Mutations at the interface between a nanobody and PigG

The site on PigG, a probable bacterial acyl carrier protein, posed a mixed chemical problem. Its helices and loops set aromatic and aliphatic side chains beside acidic and other polar groups, so a binder had to cover hydrophobic surface without leaving polar atoms buried and unpaired. All structures and outcomes described here were computed predictions, not laboratory measurements.

Target sequence: MLESKLINHIATQFLDGEKDGLDSQTPLFELNIVDSAAIFDLVDFLRQESKVSIGMQEIHPANFATVQSMVALVQRLKAHPEQGGAA

Starting nanobody sequence: AVQLQASGGGFVQPGGSLRLSCAASGFTSGLLAMGWFRQAPGKEREFVSAINWRGGTTYYADSVKGRFTISRDNSKNTVYLQMNSLRAEDTATYYCAANISDPTGLYWTFYWGQGTQVTVSS

The predicted pose of the binder on its target:
């Protein structure tokens, strides 16, 4: 669910709707699909879609490197809500 | 300590314009991006706009495309948001944010400002 929504969001916002070659393991930074400013959009999308709180300590490159990484981050925050509420 | 000082909010009639600014200080290097979020009473905070600091690539929420323009002055570590054609639904507290990396590039830290109030009403 979140995986497909996130792929659609990235394609729409950063790839003009092109999904060819985009999957959950696509290296988003290495292929210049997203950059450090696009993270603001992605954090907002994840919060709205998953209703999780994402603390500042969670906002780093490893958590946003792929769709799979972002899905894993959300799953962890749902299991441990106290980790996402800092600051 | 990193500080973000936002300003430029105020009261304006529908169709009017405001220009927000936000200066970042308290760091030596590693500023990657700056941006704006907003929060209206009773609603969740939402993304408005962001700019890549080195390359200048800009991003906008759909609700503000064509009306708001983000820009930066790298020499002052300051981001600006020009808000034109303002509507009542743009009424919110606007928060400046910055993404700053450590020297290795492996870790980011997101910083938030105090916010500045924008009120659009006739």
């Amino acid at each position: 669910m979140l995986e497909s929504k996130l792929i659609n969001h990235i394609a729409t916002q950063f790839l003009d709707g092109e999904k060819d070659g985009l999957d959950s393991q696509t290296p988003l930074f290495e292929l210049n699909i997203v950059d450090s400013a696009a993270i603001f959009d992605l954090v907002d999308f994840l919060r709205q879609e998953s209703k999780v709180s994402i603390g500042m300590q969670e906002i780093h490159p490893a958590n946003f490197a792929t769709v799979q990484s972002m899905v894993a981050l959300v799953q962890r925050l749902k299991a441990h809500p106290e980790q996402g509420g800092a600051a | 300590a990193v500080q973000l000082q936002a300003s430029g909010g105020g009261f304006v009639q529908p169709g009017g314009s405001l220009r927000l600014s936000c200066a970042a200080s308290g760091f030596t290097s590693g500023l990657l991006a700056m941006g704006w979020f907003r929060q209206a009473p009773g609603k969740e905070r939402e993304f408005v706009s962001a700019i890549n600091w080195r390359g200048g690539t800009t991003y906008y929420a759909d609700s503000v495309k064509g009306r708001f323009t983000i820009s930066r002055d790298n020499s002052k570590n300051t981001v600006y948001l020009q808000m034109n054609s303002l509507r009542a639904e743009d009424t919110a507290t606007y928060y400046c944010a910055a993404n700053i990396s450590d020297p290795t590039g492996l870790y980011w830290t997101f910083y938030w400002g105090q916010g500045t109030q924008v009120t659009v009403s006739s």

Residues were numbered sequentially along each chain, not by an antibody scheme. In the starting model, binder residues Phe37, Phe47, Ala50, Ala97, Asn99 and Phe110 surrounded target Phe40. The binder's first two variable loops, CDR1 and CDR2, met target Asp35 through Ala38, while CDR3 reached Ile39 and Ile59 through Pro61. Each candidate was made by mutating the incumbent, the best binder so far.

The first candidate carried glycine in place of Ala33 and tyrosine in place of Phe110, and predicted binding was impaired. In CDR1, Ala33 had rested on target Ala37, while Phe110 in CDR3 had contacted target Ile39, Phe40 and Ile59. No reliable binding pose emerged. Either the lost methyl group or a hydroxyl in hydrophobic surroundings could have been responsible.

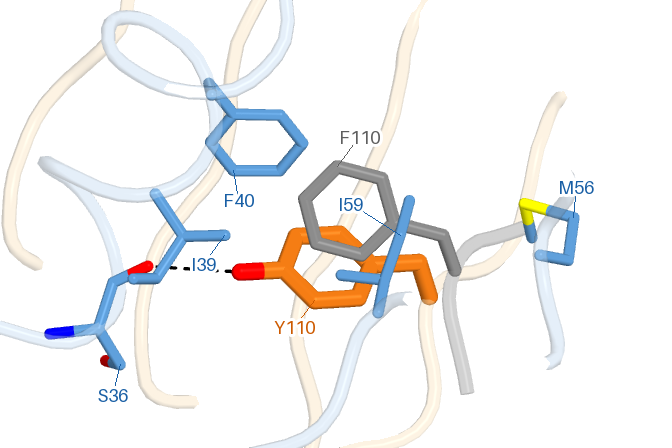
Tyrosine (orange) in place of Phe110 (gray), with target Ser36, Ile39, Phe40, Met56 and Ile59 in blue. Here and below, any dashes link polar atoms that lie close in one sampled model; the text follows the consensus of the predictions, so the two can differ.

Glycine in place of Asn99, isoleucine in place of Tyr107 and leucine in place of Phe110 were evaluated together, and the prediction was unfavorable. Asn99 had hydrogen-bonded to the backbone of target Ser36 and touched Phe40, whereas Tyr107 had only grazed target His60 and Pro61. The modelled complex was uncertain, and the effects of these CDR3 mutations could not be separated.

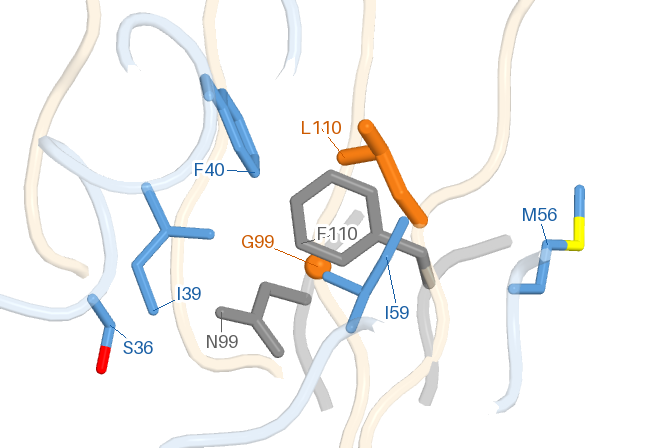
Leucine in place of Phe110 and glycine in place of Asn99, near target Ser36, Phe40 and Ile59.

With valine in place of Ala33, predicted affinity was sharply lowered. The alanine had sat directly against target Ala37, and the mutant could not be placed with confidence. There was probably too little room beside the helix for a branched side chain.

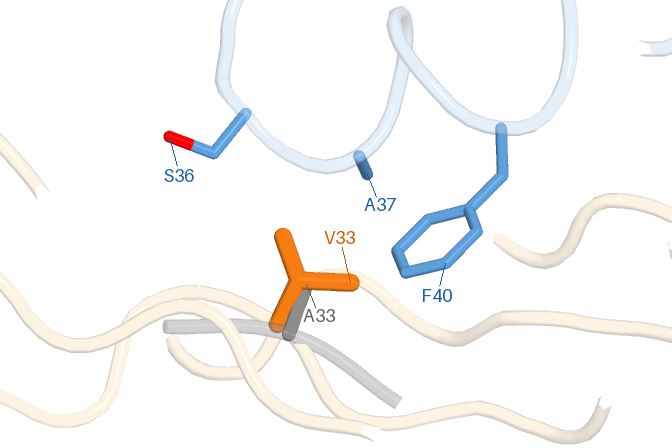
Valine in place of Ala33, with target Ser36, Ala37 and Phe40.

For glutamate in place of Tyr107 and leucine in place of Phe110, computed binding was down. The pair put a charge near target His60 and removed the ring that had met Ile39, Phe40 and Ile59. No dependable structure showed which change mattered.

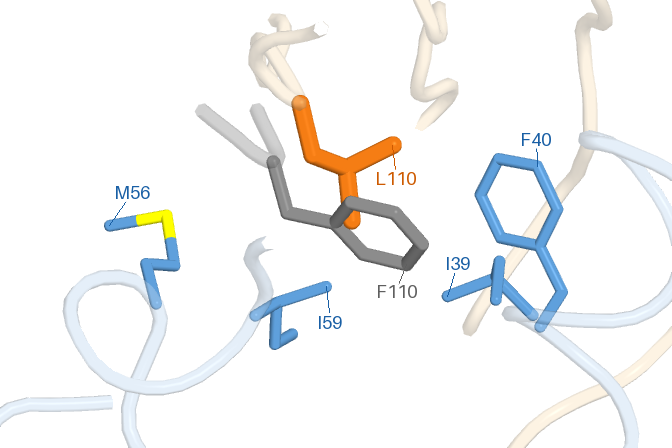
Leucine in place of Phe110, with target Ile39, Phe40, Met56 and Ile59.

With tryptophan in place of Tyr59 and isoleucine in place of Trp108, predicted binding was severely impaired. Tyr59 in CDR2 had contacted target Phe14, Ala37 and Ala38 and hydrogen-bonded to Asp35. Trp108 in CDR3 had spanned target Phe29, Ile39 and Ile59 through Pro61. Disturbing either broad contact might explain why no convincing pose remained.

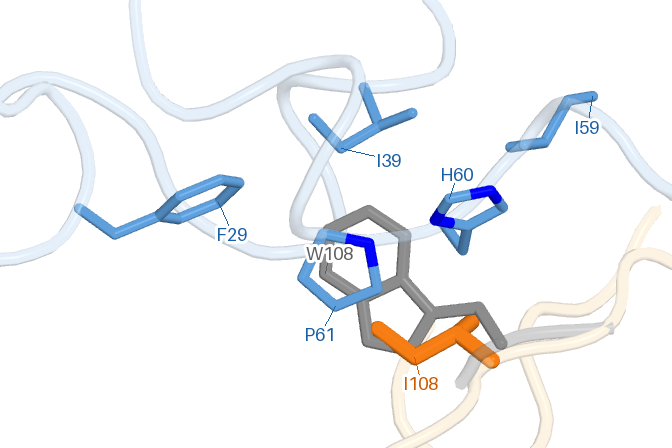
Isoleucine in place of Trp108, laid onto the incumbent's pose, near target Phe29, Ile39 and Pro61.

Aspartate in place of Asn99 drew an unfavorable prediction. The binding geometry was unresolved, but aspartate lacks the amide hydrogens of asparagine and may have been unable to keep the bond to the backbone of target Ser36. A charge beside target Phe40 could also have been costly.

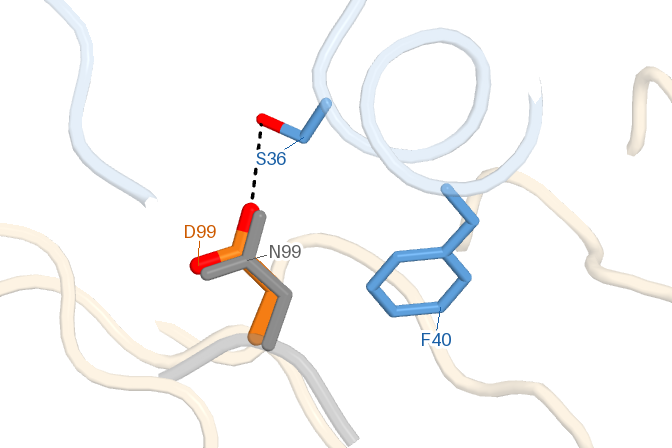
Aspartate in place of Asn99, with target Ser36 and Phe40.

Leucine in place of Ala50, threonine in place of Ile51 and glutamine in place of Asn99 greatly lowered the expected affinity. In CDR2, Ala50 had fitted against target Ala37 and Phe40, while Ile51 had scarcely reached Ala37. Crowding by leucine or a disrupted bond to target Ser36 was plausible, although the pose was too uncertain to confirm either.

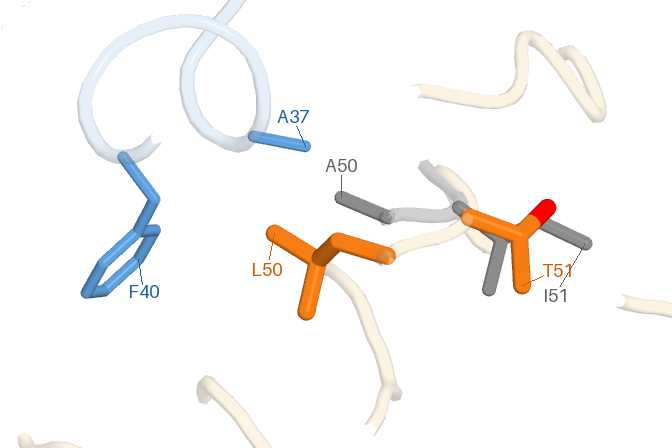
Leucine in place of Ala50 and threonine in place of Ile51, with target Ala37 and Phe40.

For phenylalanine in place of Ala50 alone, modelled binding was down. No well-defined complex resulted, suggesting that the space against target Ala37 and Phe40 accepted a methyl group more readily than a ring.

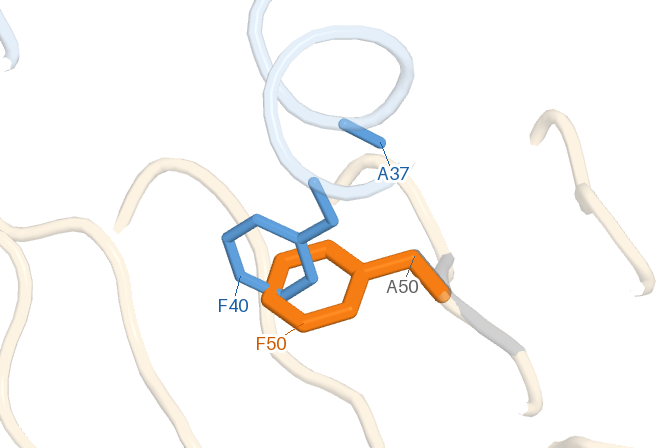
Phenylalanine in place of Ala50, laid onto the incumbent's pose, with target Ala37 and Phe40.

With threonine in place of Met34, isoleucine in place of Ala50 and histidine in place of Thr57, predicted binding was impaired. Met34 and Thr57 had made only marginal contact with target Phe40 and Asp35, respectively. Excess bulk at binder position 50 was again a possible cause, but it was not isolated and the pose was unreliable. The starting design remained the incumbent.

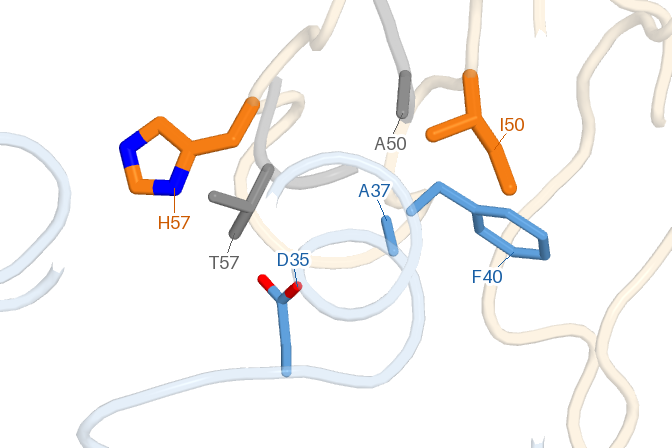
Isoleucine in place of Ala50 and histidine in place of Thr57, with target Asp35, Ala37 and Phe40.

Alanine in place of Leu32 and glutamate in place of Leu106 were evaluated together, and the prediction was favorable. Ala32 gave up leucine's packing against target Ser36 but kept the backbone hydrogen bond, and binder Ala33 gained contact with that serine. The smaller residue may have let CDR1 settle closer. Glu106, like the leucine, merely brushed target His60 and Pro61. Both mutations entered the new incumbent, with their separate contributions unknown.

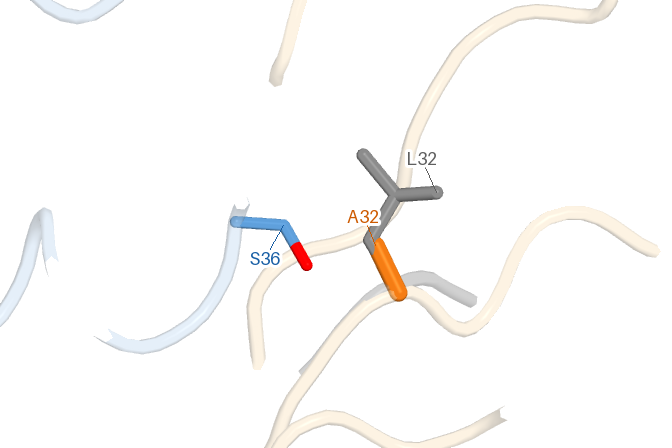
Alanine in place of Leu32, with target Ser36.

Phenylalanine in place of Ala33, leucine in place of Ile51 and arginine in place of Tyr107 lowered predicted affinity steeply. In the incumbent, Ala33 had lain against target Ser36 and Ala37, and Tyr107 against target His60. The candidate had no trustworthy pose. Crowding at binder position 33 would fit the earlier valine result, though the other mutations could have contributed.

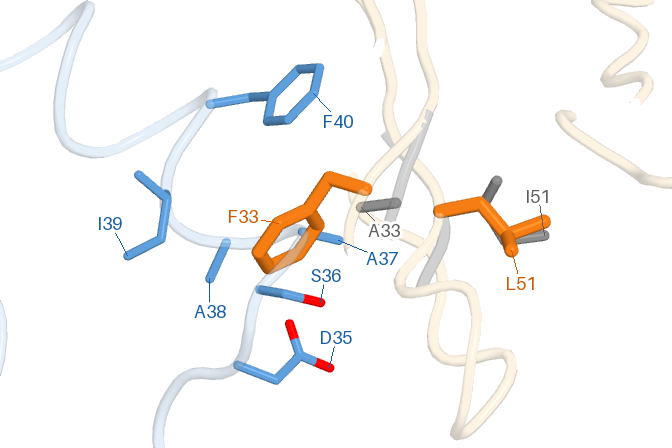
Phenylalanine in place of Ala33 and leucine in place of Ile51, laid onto the incumbent's pose, with target Asp35 through Phe40.

For leucine in place of Phe110 alone, computed binding was down. Leucine retained contact with target Phe40 and Ile59 but lost Ile39 and Met56, both of which the ring had reached in the incumbent. Hydrophobicity without the ring's breadth was apparently insufficient.

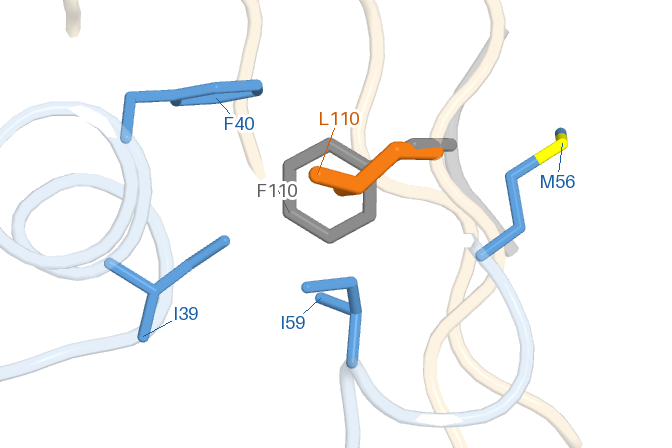
Leucine in place of Phe110, with target Ile39, Phe40, Met56 and Ile59.

With phenylalanine in place of Trp108, predicted binding was severely impaired. The smaller ring still met target Ser36, Ile39 and Pro61 but no longer covered Phe29, Ile59 or His60. Hydrogen bonds from binder Asn52 to target Ser36 and from binder Asp62 to target Gln13 also disappeared, suggesting that the large indole had helped to seat the wider interface.

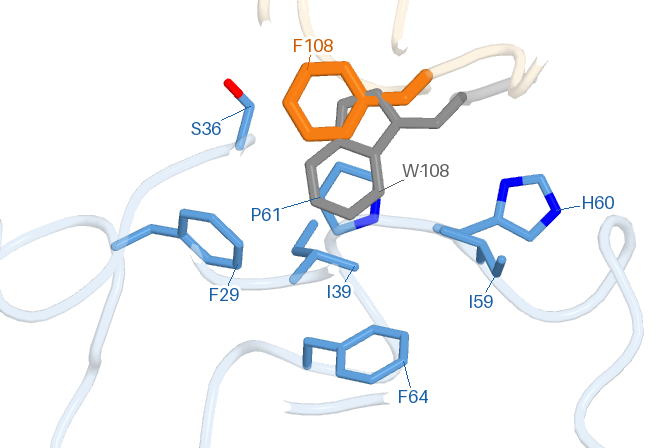
Phenylalanine in place of Trp108, near target Phe29, Ile39, Ile59, His60 and Pro61.

Serine in place of Phe110 drew a strongly unfavorable prediction. Packing against target Ile39, Phe40, Met56 and Ile59 dwindled to glancing contact with the last two. Binder Trp108 also lost target Ile59, and binder Asn52 lost its bond to target Ser36. The small polar residue probably left more of this hydrophobic patch uncovered than leucine had.

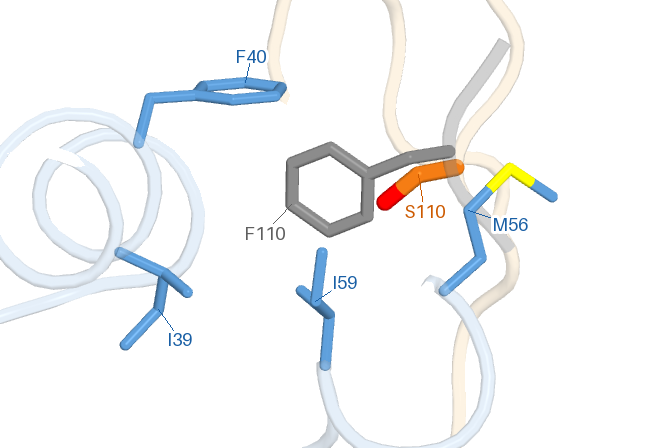
Serine in place of Phe110, with target Ile39, Phe40, Met56 and Ile59.

Serine in place of Ala32, lysine in place of Thr57 and lysine in place of Trp108 greatly lowered the expected affinity. Ala32 had bonded to target Ser36 through its backbone, and Thr57 had only skimmed target Asp35. Exchanging the extensively packed indole for a flexible, charged chain was the likeliest cause, but no credible pose was available to support that inference.

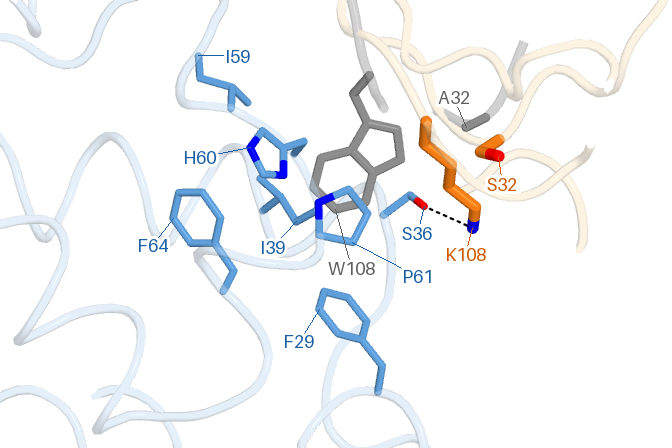
Lysine in place of Trp108 and serine in place of Ala32, near target Phe29, Ser36, Ile39 and Pro61.

For leucine in place of Asn99, modelled binding was up. The hydrogen bond to the backbone of target Ser36 gave way to packing against that residue, and contact with Phe40 persisted. Binder Ala33 gained target Phe40, while binder Phe110 lost target Ile39. Nonpolar contact here appeared to be worth more than the polar bond, and this candidate became the incumbent.

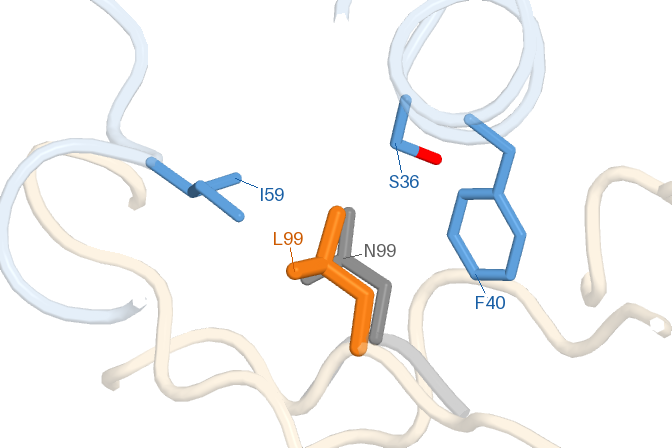
Leucine in place of Asn99, with target Ser36, Phe40 and Ile59.

With aspartate in place of Arg54, glutamate in place of Tyr107 and tryptophan in place of Phe110, predicted binding was improved. Glu107 hydrogen-bonded to target His60, which the tyrosine had only grazed, and Trp110 presented a larger ring to the same target residues, Phe40, Met56 and Ile59. Neither residue at binder position 54 made lasting contact, and binder Trp108 lost target Ser36. The new bond or the broader ring could have accounted for the gain, and all three mutations were carried forward.

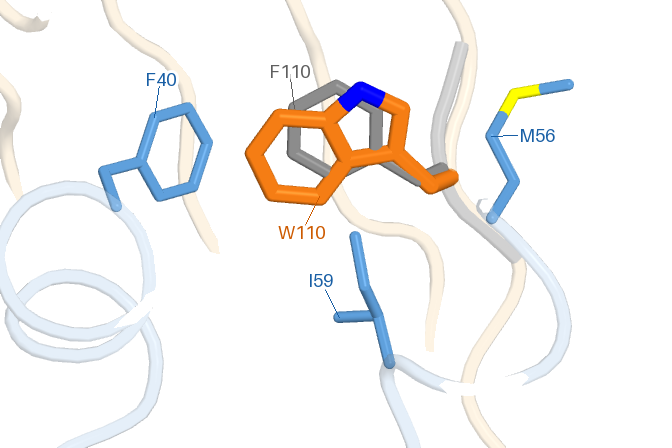
Tryptophan in place of Phe110, with target Phe40, Met56 and Ile59.

Leucine in place of Ala32, a return to the starting residue, drew a strongly unfavorable prediction. Leucine packed against target Ser36, which the alanine by then hardly touched, but binder Leu99 lost that contact and binder Glu107 lost its bond to target His60. The two leucines may have competed for space.

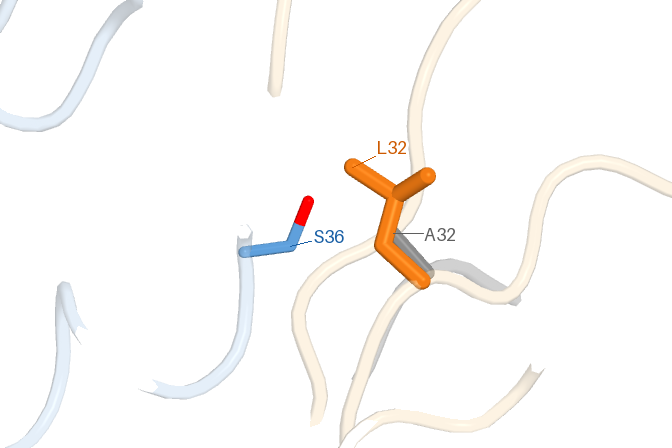
Leucine in place of Ala32, with target Ser36.

Valine in place of Leu99 sharply lowered predicted affinity. Valine kept target Phe40 but lost Ser36. Although binder Trp108 regained that serine, binder Ala33 lost target Phe40, and the bond from binder Glu107 to target His60 disappeared. The shorter chain, branched nearer the backbone, probably lacked leucine's reach.

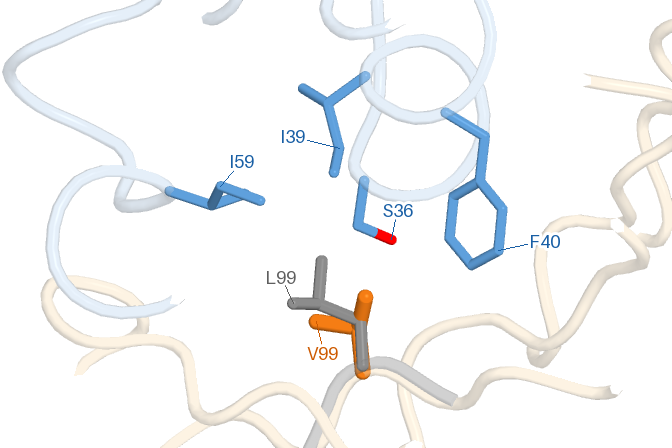
Valine in place of Leu99, with target Ser36, Ile39, Phe40 and Ile59.

The best design overall thus carried Ala32, Asp54, Leu99, Glu106, Glu107 and Trp110. Its interface was modelled with confidence, and it was predicted to bind far better than the starting nanobody.

Final sequence: AVQLQASGGGFVQPGGSLRLSCAASGFTSGLAAMGWFRQAPGKEREFVSAINWDGGTTYYADSVKGRFTISRDNSKNTVYLQMNSLRAEDTATYYCAALISDPTGEEWTWYWGQGTQVTVSS

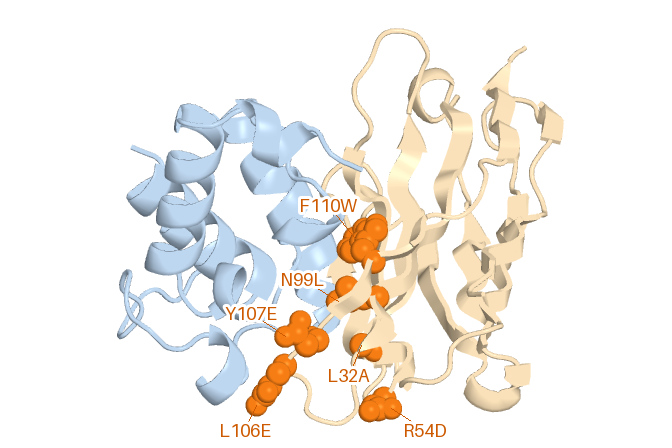
The final complex, with the target pale blue, the binder pale orange and the side chains that differ from the start as orange spheres.

The predictions favored a hydrophobic enclosure around target Phe40, built from the binder's framework Phe37 and Phe47, small alanines at positions 33 and 50, leucine at 99 and a large aromatic residue at 110. They also favored tryptophan at binder position 108, stretching from target Phe29 to Pro61, and alanine over leucine at binder position 32. Polar contacts bordered this core, with binder Tyr59 bonded to target Asp35, binder Glu107 to target His60, binder Asp62 and Lys65 to target Gln13, and binder Glu44 salt-bridged to target Arg47, although none was tested alone. On the binder, the predictions disfavored added bulk at positions 32, 33 and 50, aspartate or valine at 99, and smaller side chains at 108 and 110.